# Mutating a nanobody against a DUF1934 protein

A phenylalanine on a loop marked the modelled binding site on the DUF1934 domain-containing protein of *Negativicoccus succinicivorans*. Side chains from the starting nanobody's framework and all three complementarity-determining regions (CDRs) gathered around its ring. All structures and binding changes described here were predicted by computer, not measured at the bench.

Target sequence: MKAVIITVNTLQRDENGQEESIELTTKGTYEKQGDVQILCYDESSLTGLTGTRTTLKLFPHSLVLMRDGKITQQQEFLPGTSQKSLYETPFGNVTLTMYTHELTHTLTNGEGEIELRYDVALEGVHANYNELIIRSREDGTN

Starting nanobody: EVQLVESGGGVVQPGGSLRLSCVASRIDYRLPGVAWYRQTPGNQRDWLATIFGFGITLYADSVKGRFTVSRDNAKNTVYLQMNSLRPEDTALYYCRDVSEDYWGQGTLVTVSS

That phenylalanine was target Phe91; numbering is sequential along each chain, without an antibody scheme. Every mutation was in the nanobody, and each variant was built on and compared with the incumbent, the best design so far.

## Arg30Leu and Pro32Ser

In CDR1, Arg30 formed a salt bridge with target Glu20 and touched target Ile22, while Pro32 rested against target Gly48. Computed binding fell sharply. No reliable pose emerged, possibly because leucine could not maintain the charge pair.

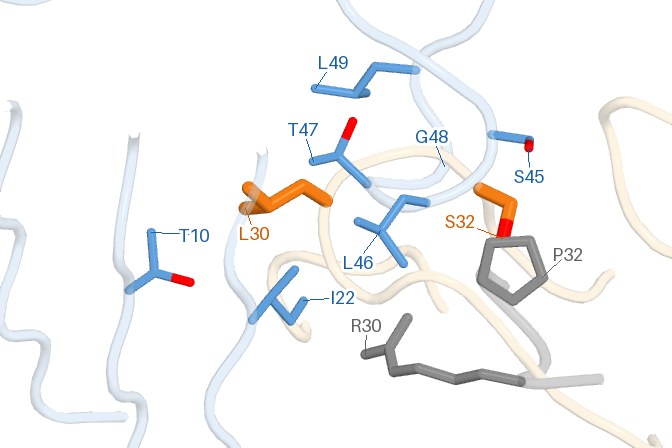
Arg30Leu and Pro32Ser overlaid on the earlier pose, with old side chains gray, new ones orange and target residues, including Ile22 and Gly48, blue. Each close-up shows one of several predicted models, with close polar atoms joined by dashes; a bond that most other predictions lack is treated as absent in the text.

## Thr50Arg and Phe52Trp

Both original CDR2 residues touched target Phe91, and Phe52 also met target Ile71 and Thr89. The variant ranked far lower. Its placement was uncertain; extra bulk and charge probably suited this largely nonpolar patch poorly.

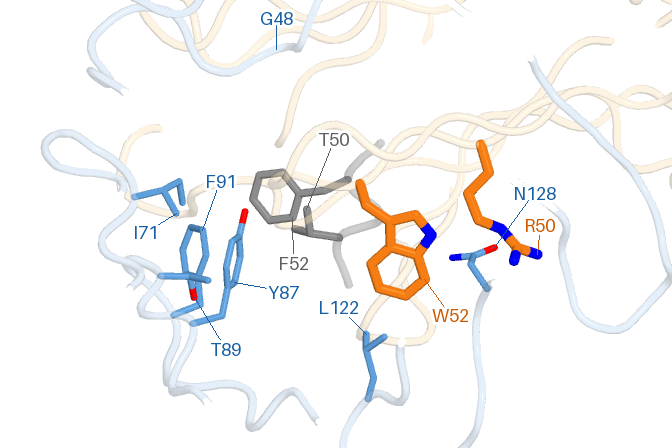
Thr50Arg and Phe52Trp with target Ile71, Thr89 and Phe91.

## Arg30Lys and Phe52Arg

These mutations replaced the partner of target Glu20 and the ring beside target Phe91. Computed binding dropped steeply, leaving no dependable pose. Lysine kept its position's charge, so burying arginine was a plausible cause, though not an isolated one.

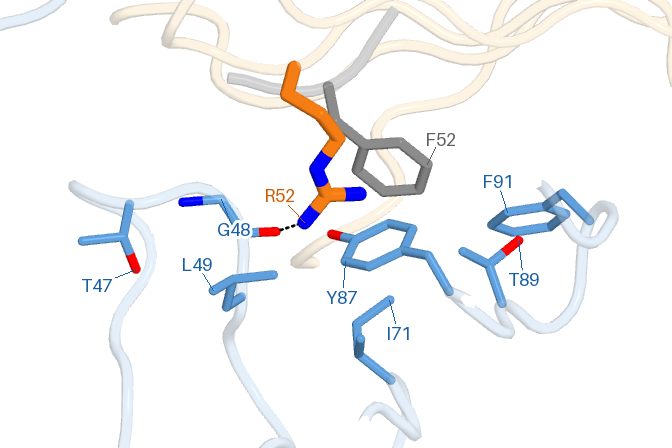
Phe52Arg with target Ile71, Tyr87 and Phe91.

## Pro32Leu and Arg96Lys

Pro32 lay against target Gly48, while Arg96 in CDR3 only grazed target Phe91. Computed binding went up, and the variant became the incumbent.

Leu32 reached target Ile22 and Thr47 as well as Gly48, whereas Lys96 made no lasting contact. Nanobody Arg30 and Ser99 gained hydrogen bonds to the target backbone. Broader packing may have helped, but neither mutation was tested alone.

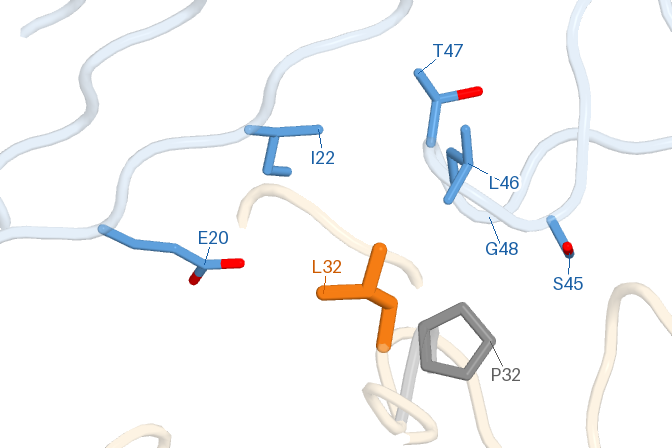
Pro32Leu with target Ile22, Thr47 and Gly48.

## Leu32Pro and Phe54Leu

Leu32, beside target Ile22, Thr47 and Gly48, reverted to proline. In CDR2, leucine replaced Phe54, which touched target Gln12 and hydrogen-bonded through its backbone to target Asn128. Computed binding was essentially unchanged, and the incumbent stayed.

Pro32 touched only target Gly48, but nanobody Arg30 regained target Ile22, perhaps compensating. Leu54 kept the backbone bond. The result cautioned against crediting the previous gain to Leu32 alone.

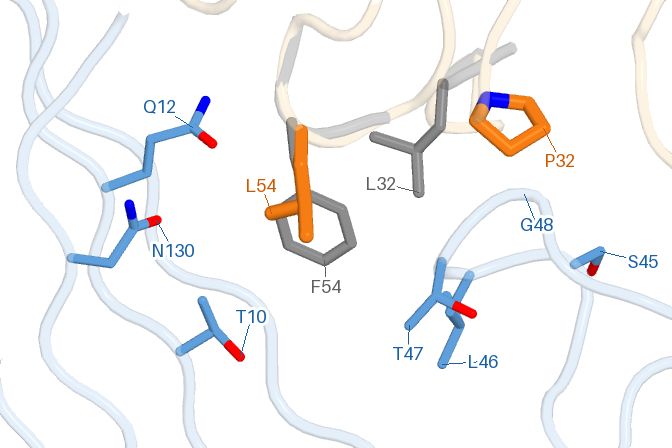
Leu32Pro and Phe54Leu with target Gln12, Thr47 and Gly48.

## Tyr29Phe and Arg30Tyr

Tyr29 in CDR1 brushed target Ser45, and Arg30 hydrogen-bonded to the backbone of target Ser21. This pair ranked far lower and could not be placed reliably. Tyrosine may have been unable to reproduce arginine's flexible, charged reach.

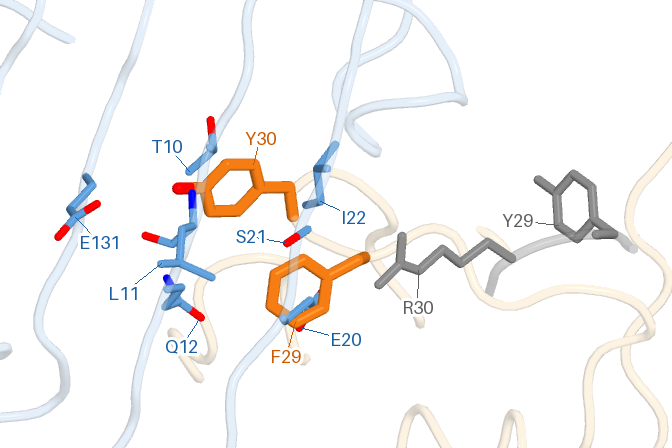
Tyr29Phe and Arg30Tyr overlaid on the earlier pose, with target Glu20, Ser21 and Ile22.

## Thr57Ser and Ser99Thr

Thr57 in CDR2 grazed target Val94 and Leu122. Ser99 in CDR3 hydrogen-bonded to the backbone of target Gly48 and Leu49. Computed binding went down.

Ser57 remained peripheral, but Thr99 lost those bonds, and nanobody Glu100 lost its bond to target Thr50. The added methyl group probably disturbed a close fit against this loop.

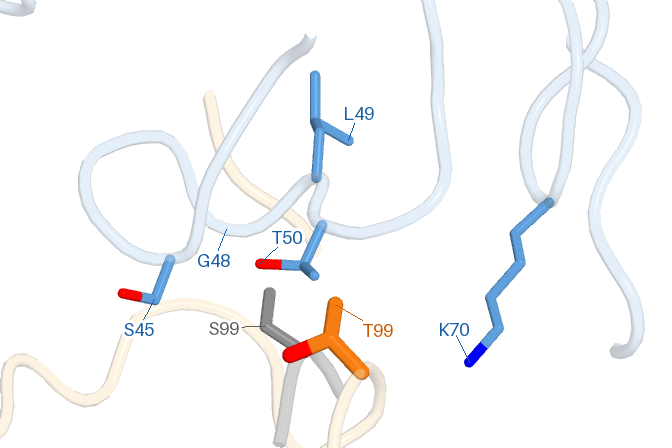
Ser99Thr with target Gly48, Leu49 and Thr50.

## Phe52Leu and Leu58Ser

Phe52 contacted target Ile71, Thr89 and Phe91, while Leu58, also in CDR2, lay along target Gly92, Asn93 and Val94. The variant ranked far lower, without a convincing pose. Shrinking both side chains likely removed too much nonpolar surface.

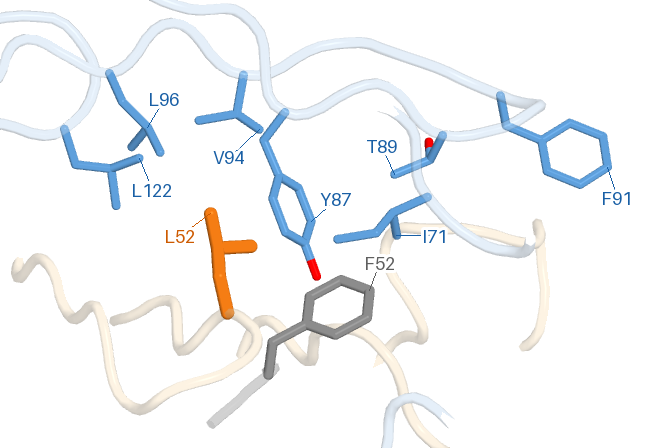
Phe52Leu with target Ile71, Thr89 and Phe91.

## Leu32Phe and Gly55Asp

Leu32 sat against target Ile22, Thr47 and Gly48; Gly55 in CDR2 scarcely reached target Leu122. Computed binding declined. Phe32 lost target Gly48, Asp55 made only glancing contacts, and nanobody Arg30 and Glu100 lost hydrogen bonds. Either the larger ring or the new charge could have been responsible.

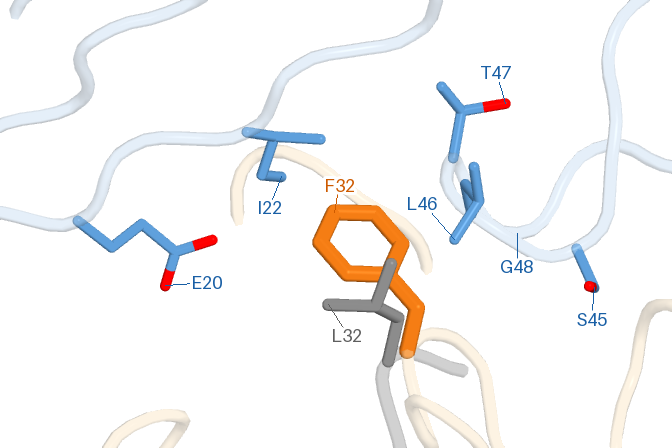
Leu32Phe with target Ile22, Thr47 and Gly48.

## Arg30Lys and Leu58Gly

Arg30 bonded to the backbone of target Ser21, and Leu58 covered target Gly92 through Val94. Computed binding went far down, and the pose became uncertain. Lysine offers fewer hydrogen bond donors and glycine has no side chain, so both contacts may have suffered.

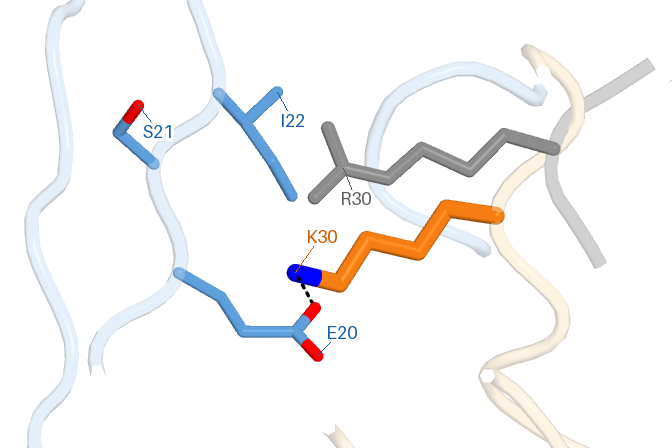
Arg30Lys with target Glu20, Ser21 and Ile22.

## Thr57Val and Ser99Met

Thr57 skimmed target Val94 and Leu122, while Ser99 bonded to the target backbone at Gly48 and Leu49. The variant ranked far lower.

Val57 had no stable contact. Met99 spread across the target loop to Lys70 and Ile71, bonding to that lysine through its own backbone. The wider contact apparently could not replace serine's hydroxyl, although Val57 may have contributed.

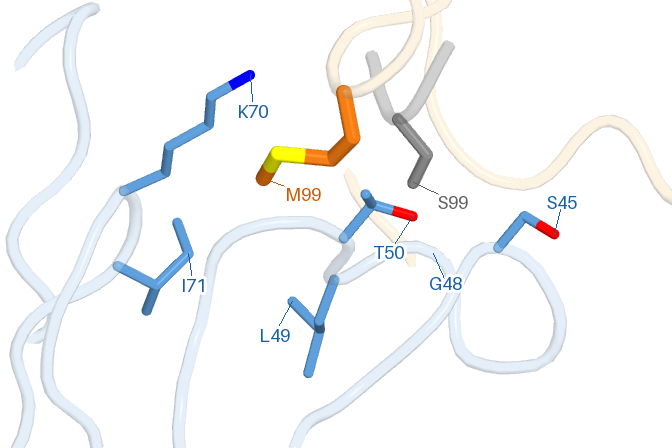
Ser99Met with target Gly48, Lys70 and Ile71.

## Gly33Phe and Phe54Tyr

Gly33 in CDR1 had no consistent partner, while Phe54 met target Gln12 and Asn128. The variant ranked higher, and both mutations were carried forward.

Phe33 covered target Gly48 and Leu49. Tyr54 kept its backbone bond, settled among target Tyr87, Leu96, Met98 and Val120, and hydrogen-bonded to target Arg67 and Gln73. A hydroxyl-tipped ring seemed suited to this greasy pocket with polar partners, though either mutation could have driven the gain.

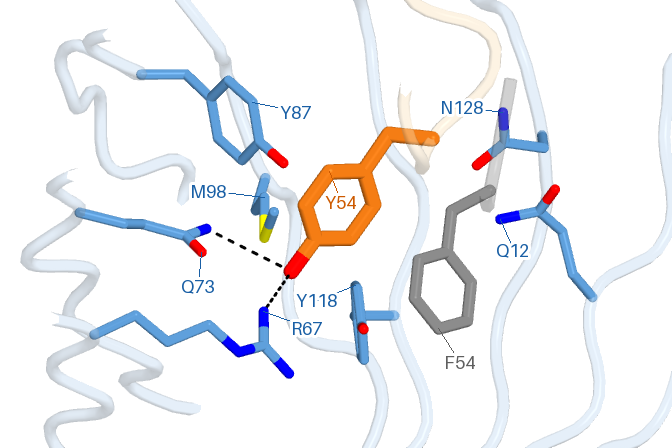
Phe54Tyr with target Arg67, Gln73, Tyr87 and Met98.

## Arg30Ser and Ser99Thr

Arg30 now engaged target Glu20 and Ser21, and Ser99 bonded to the backbone of target Gly48 and Thr50. Computed binding went down. Ser30 merely brushed target Ser45, and Thr99 kept only the bond to target Gly48. The lost salt bridge and hydrogen bonds offered a likely explanation.

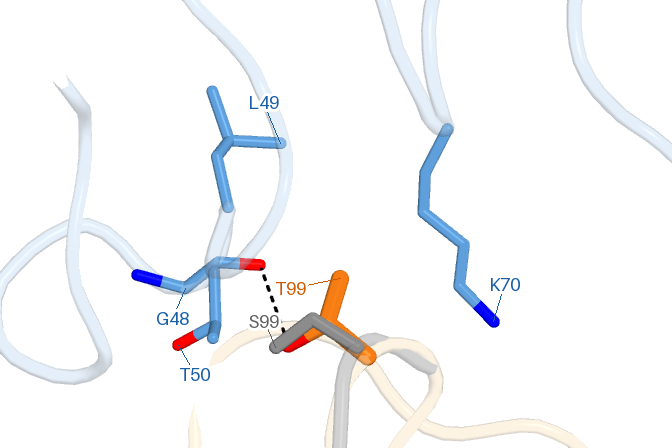
Ser99Thr with target Gly48, Thr50 and Lys70.

## Leu58Ile and Ser99His

Leu58 touched target Thr89, Phe91, Gly92 and Val94, while Ser99 nestled against target Gly48 through Thr50. The pair ranked far lower and gave no trustworthy pose. Histidine may have crowded the loop, or isoleucine's branching may have spoiled the packing.

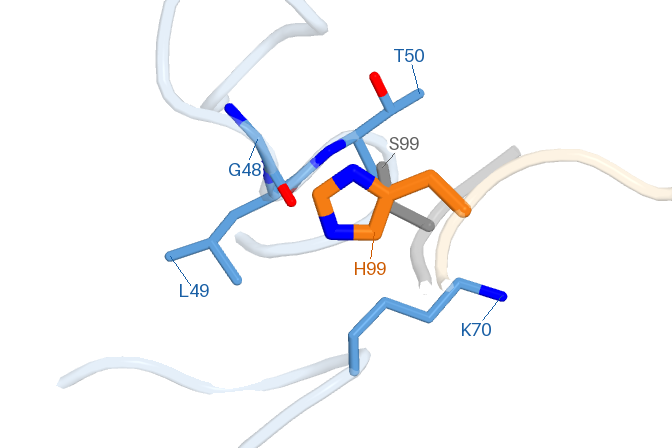
Ser99His overlaid on the earlier pose, with target Gly48, Leu49 and Thr50.

## Phe33Leu and Leu58Phe

Phe33 rested on target Gly48 and Leu49, and Leu58 beside target Phe91. Computed binding fell steeply. The nanobody adopted a different pose, with Leu33 disengaged and Phe58 against a patch including target Leu96, Val120 and Leu122. The larger ring perhaps did not fit leucine's original place.

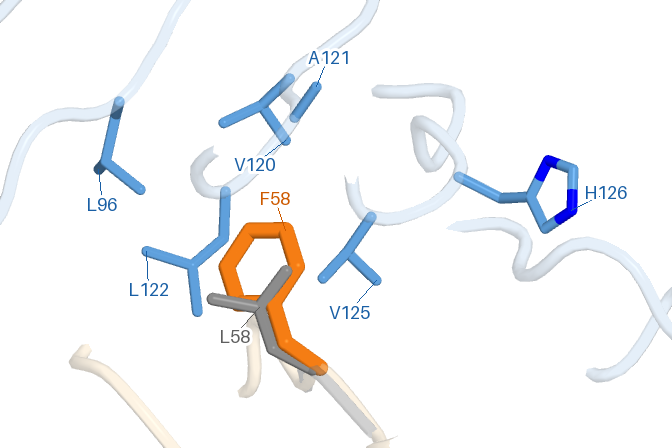
Leu58Phe, with the earlier nanobody overlaid on the variant's pose, near target Leu96, Val120 and Leu122.

## Phe52Tyr and Val98Ile

Phe52 lay among target Ile71, Tyr87, Thr89 and Phe91, while Val98 in CDR3 grazed target Lys70. Computed binding went up, making this variant the incumbent.

Tyr52 retained the same partners. Ile98 touched target Phe91 and bonded through its backbone to target Lys70, which also gained a salt bridge with nanobody Asp101. CDR3 may have seated better, although a contribution from Tyr52 could not be excluded.

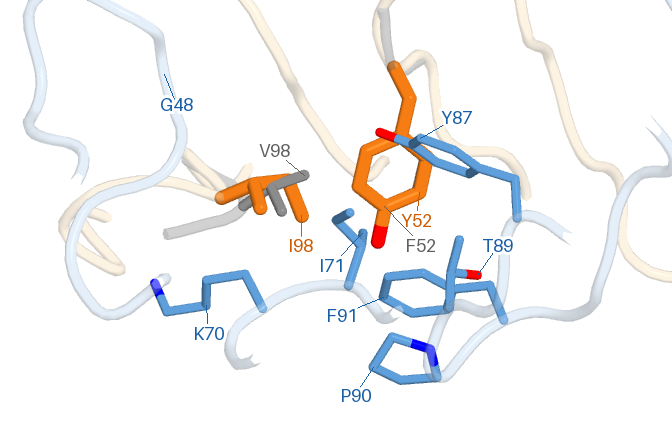
Phe52Tyr and Val98Ile with target Lys70, Tyr87 and Phe91.

## Tyr54Leu and Ser99Gln

Tyr54 occupied the pocket by target Arg67 and Gln73, and Ser99 bonded to target Thr50 and Lys70. The variant ranked far lower. Leu54 kept only its backbone bond to target Asn128, and Gln99 lost the bonds to target Lys70 and the target backbone. Both losses plausibly mattered.

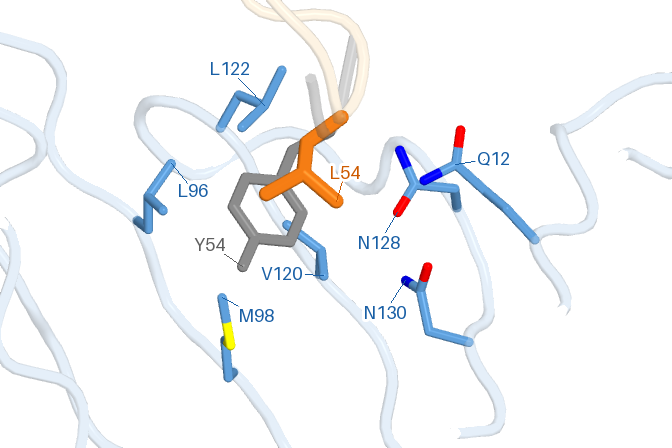
Tyr54Leu with target Leu96, Met98, Val120 and Asn128.

## The design and its interface

The best design combined Pro32Leu, Gly33Phe, Phe52Tyr, Phe54Tyr, Arg96Lys and Val98Ile. It ranked far higher than the starting nanobody, and its interface was predicted with confidence.

Final nanobody: EVQLVESGGGVVQPGGSLRLSCVASRIDYRLLFVAWYRQTPGNQRDWLATIYGYGITLYADSVKGRFTVSRDNAKNTVYLQMNSLRPEDTALYYCKDISEDYWGQGTLVTVSS

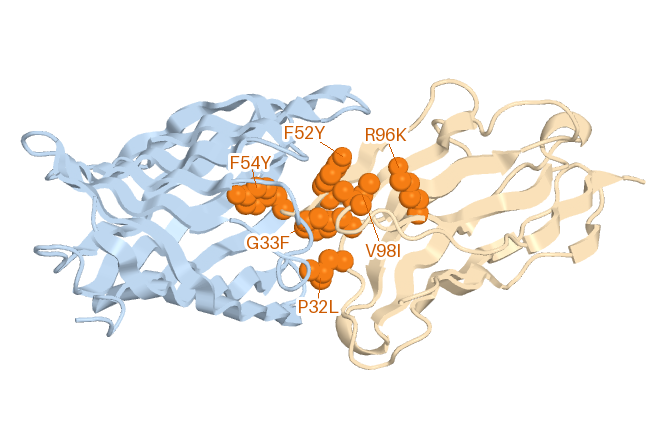
The final complex, with the target pale blue, the nanobody pale orange and side chains that differ from the start as orange spheres.

The predictions favored a largely hydrophobic collar around target Phe91, formed by nanobody Ala35, Trp47 and Thr50, phenylalanine or tyrosine at 52, leucine at 58 and isoleucine at 98. They also favored nanobody Tyr54, pairing ring packing with hydrogen bonds to target Arg67 and Gln73, and nonpolar residues at nanobody positions 32 and 33 against the target's Gly48 loop. The preferred polar anchors were nanobody Arg30, facing target Glu20 and Ser21, and the small Ser99, bonded to that loop's backbone.

Because mutations came in pairs, individual preferences remained inferences. Within that limit, the predictions argued against replacing nanobody Arg30 or Leu58, enlarging Ser99, or putting charged or oversized side chains beside target Phe91.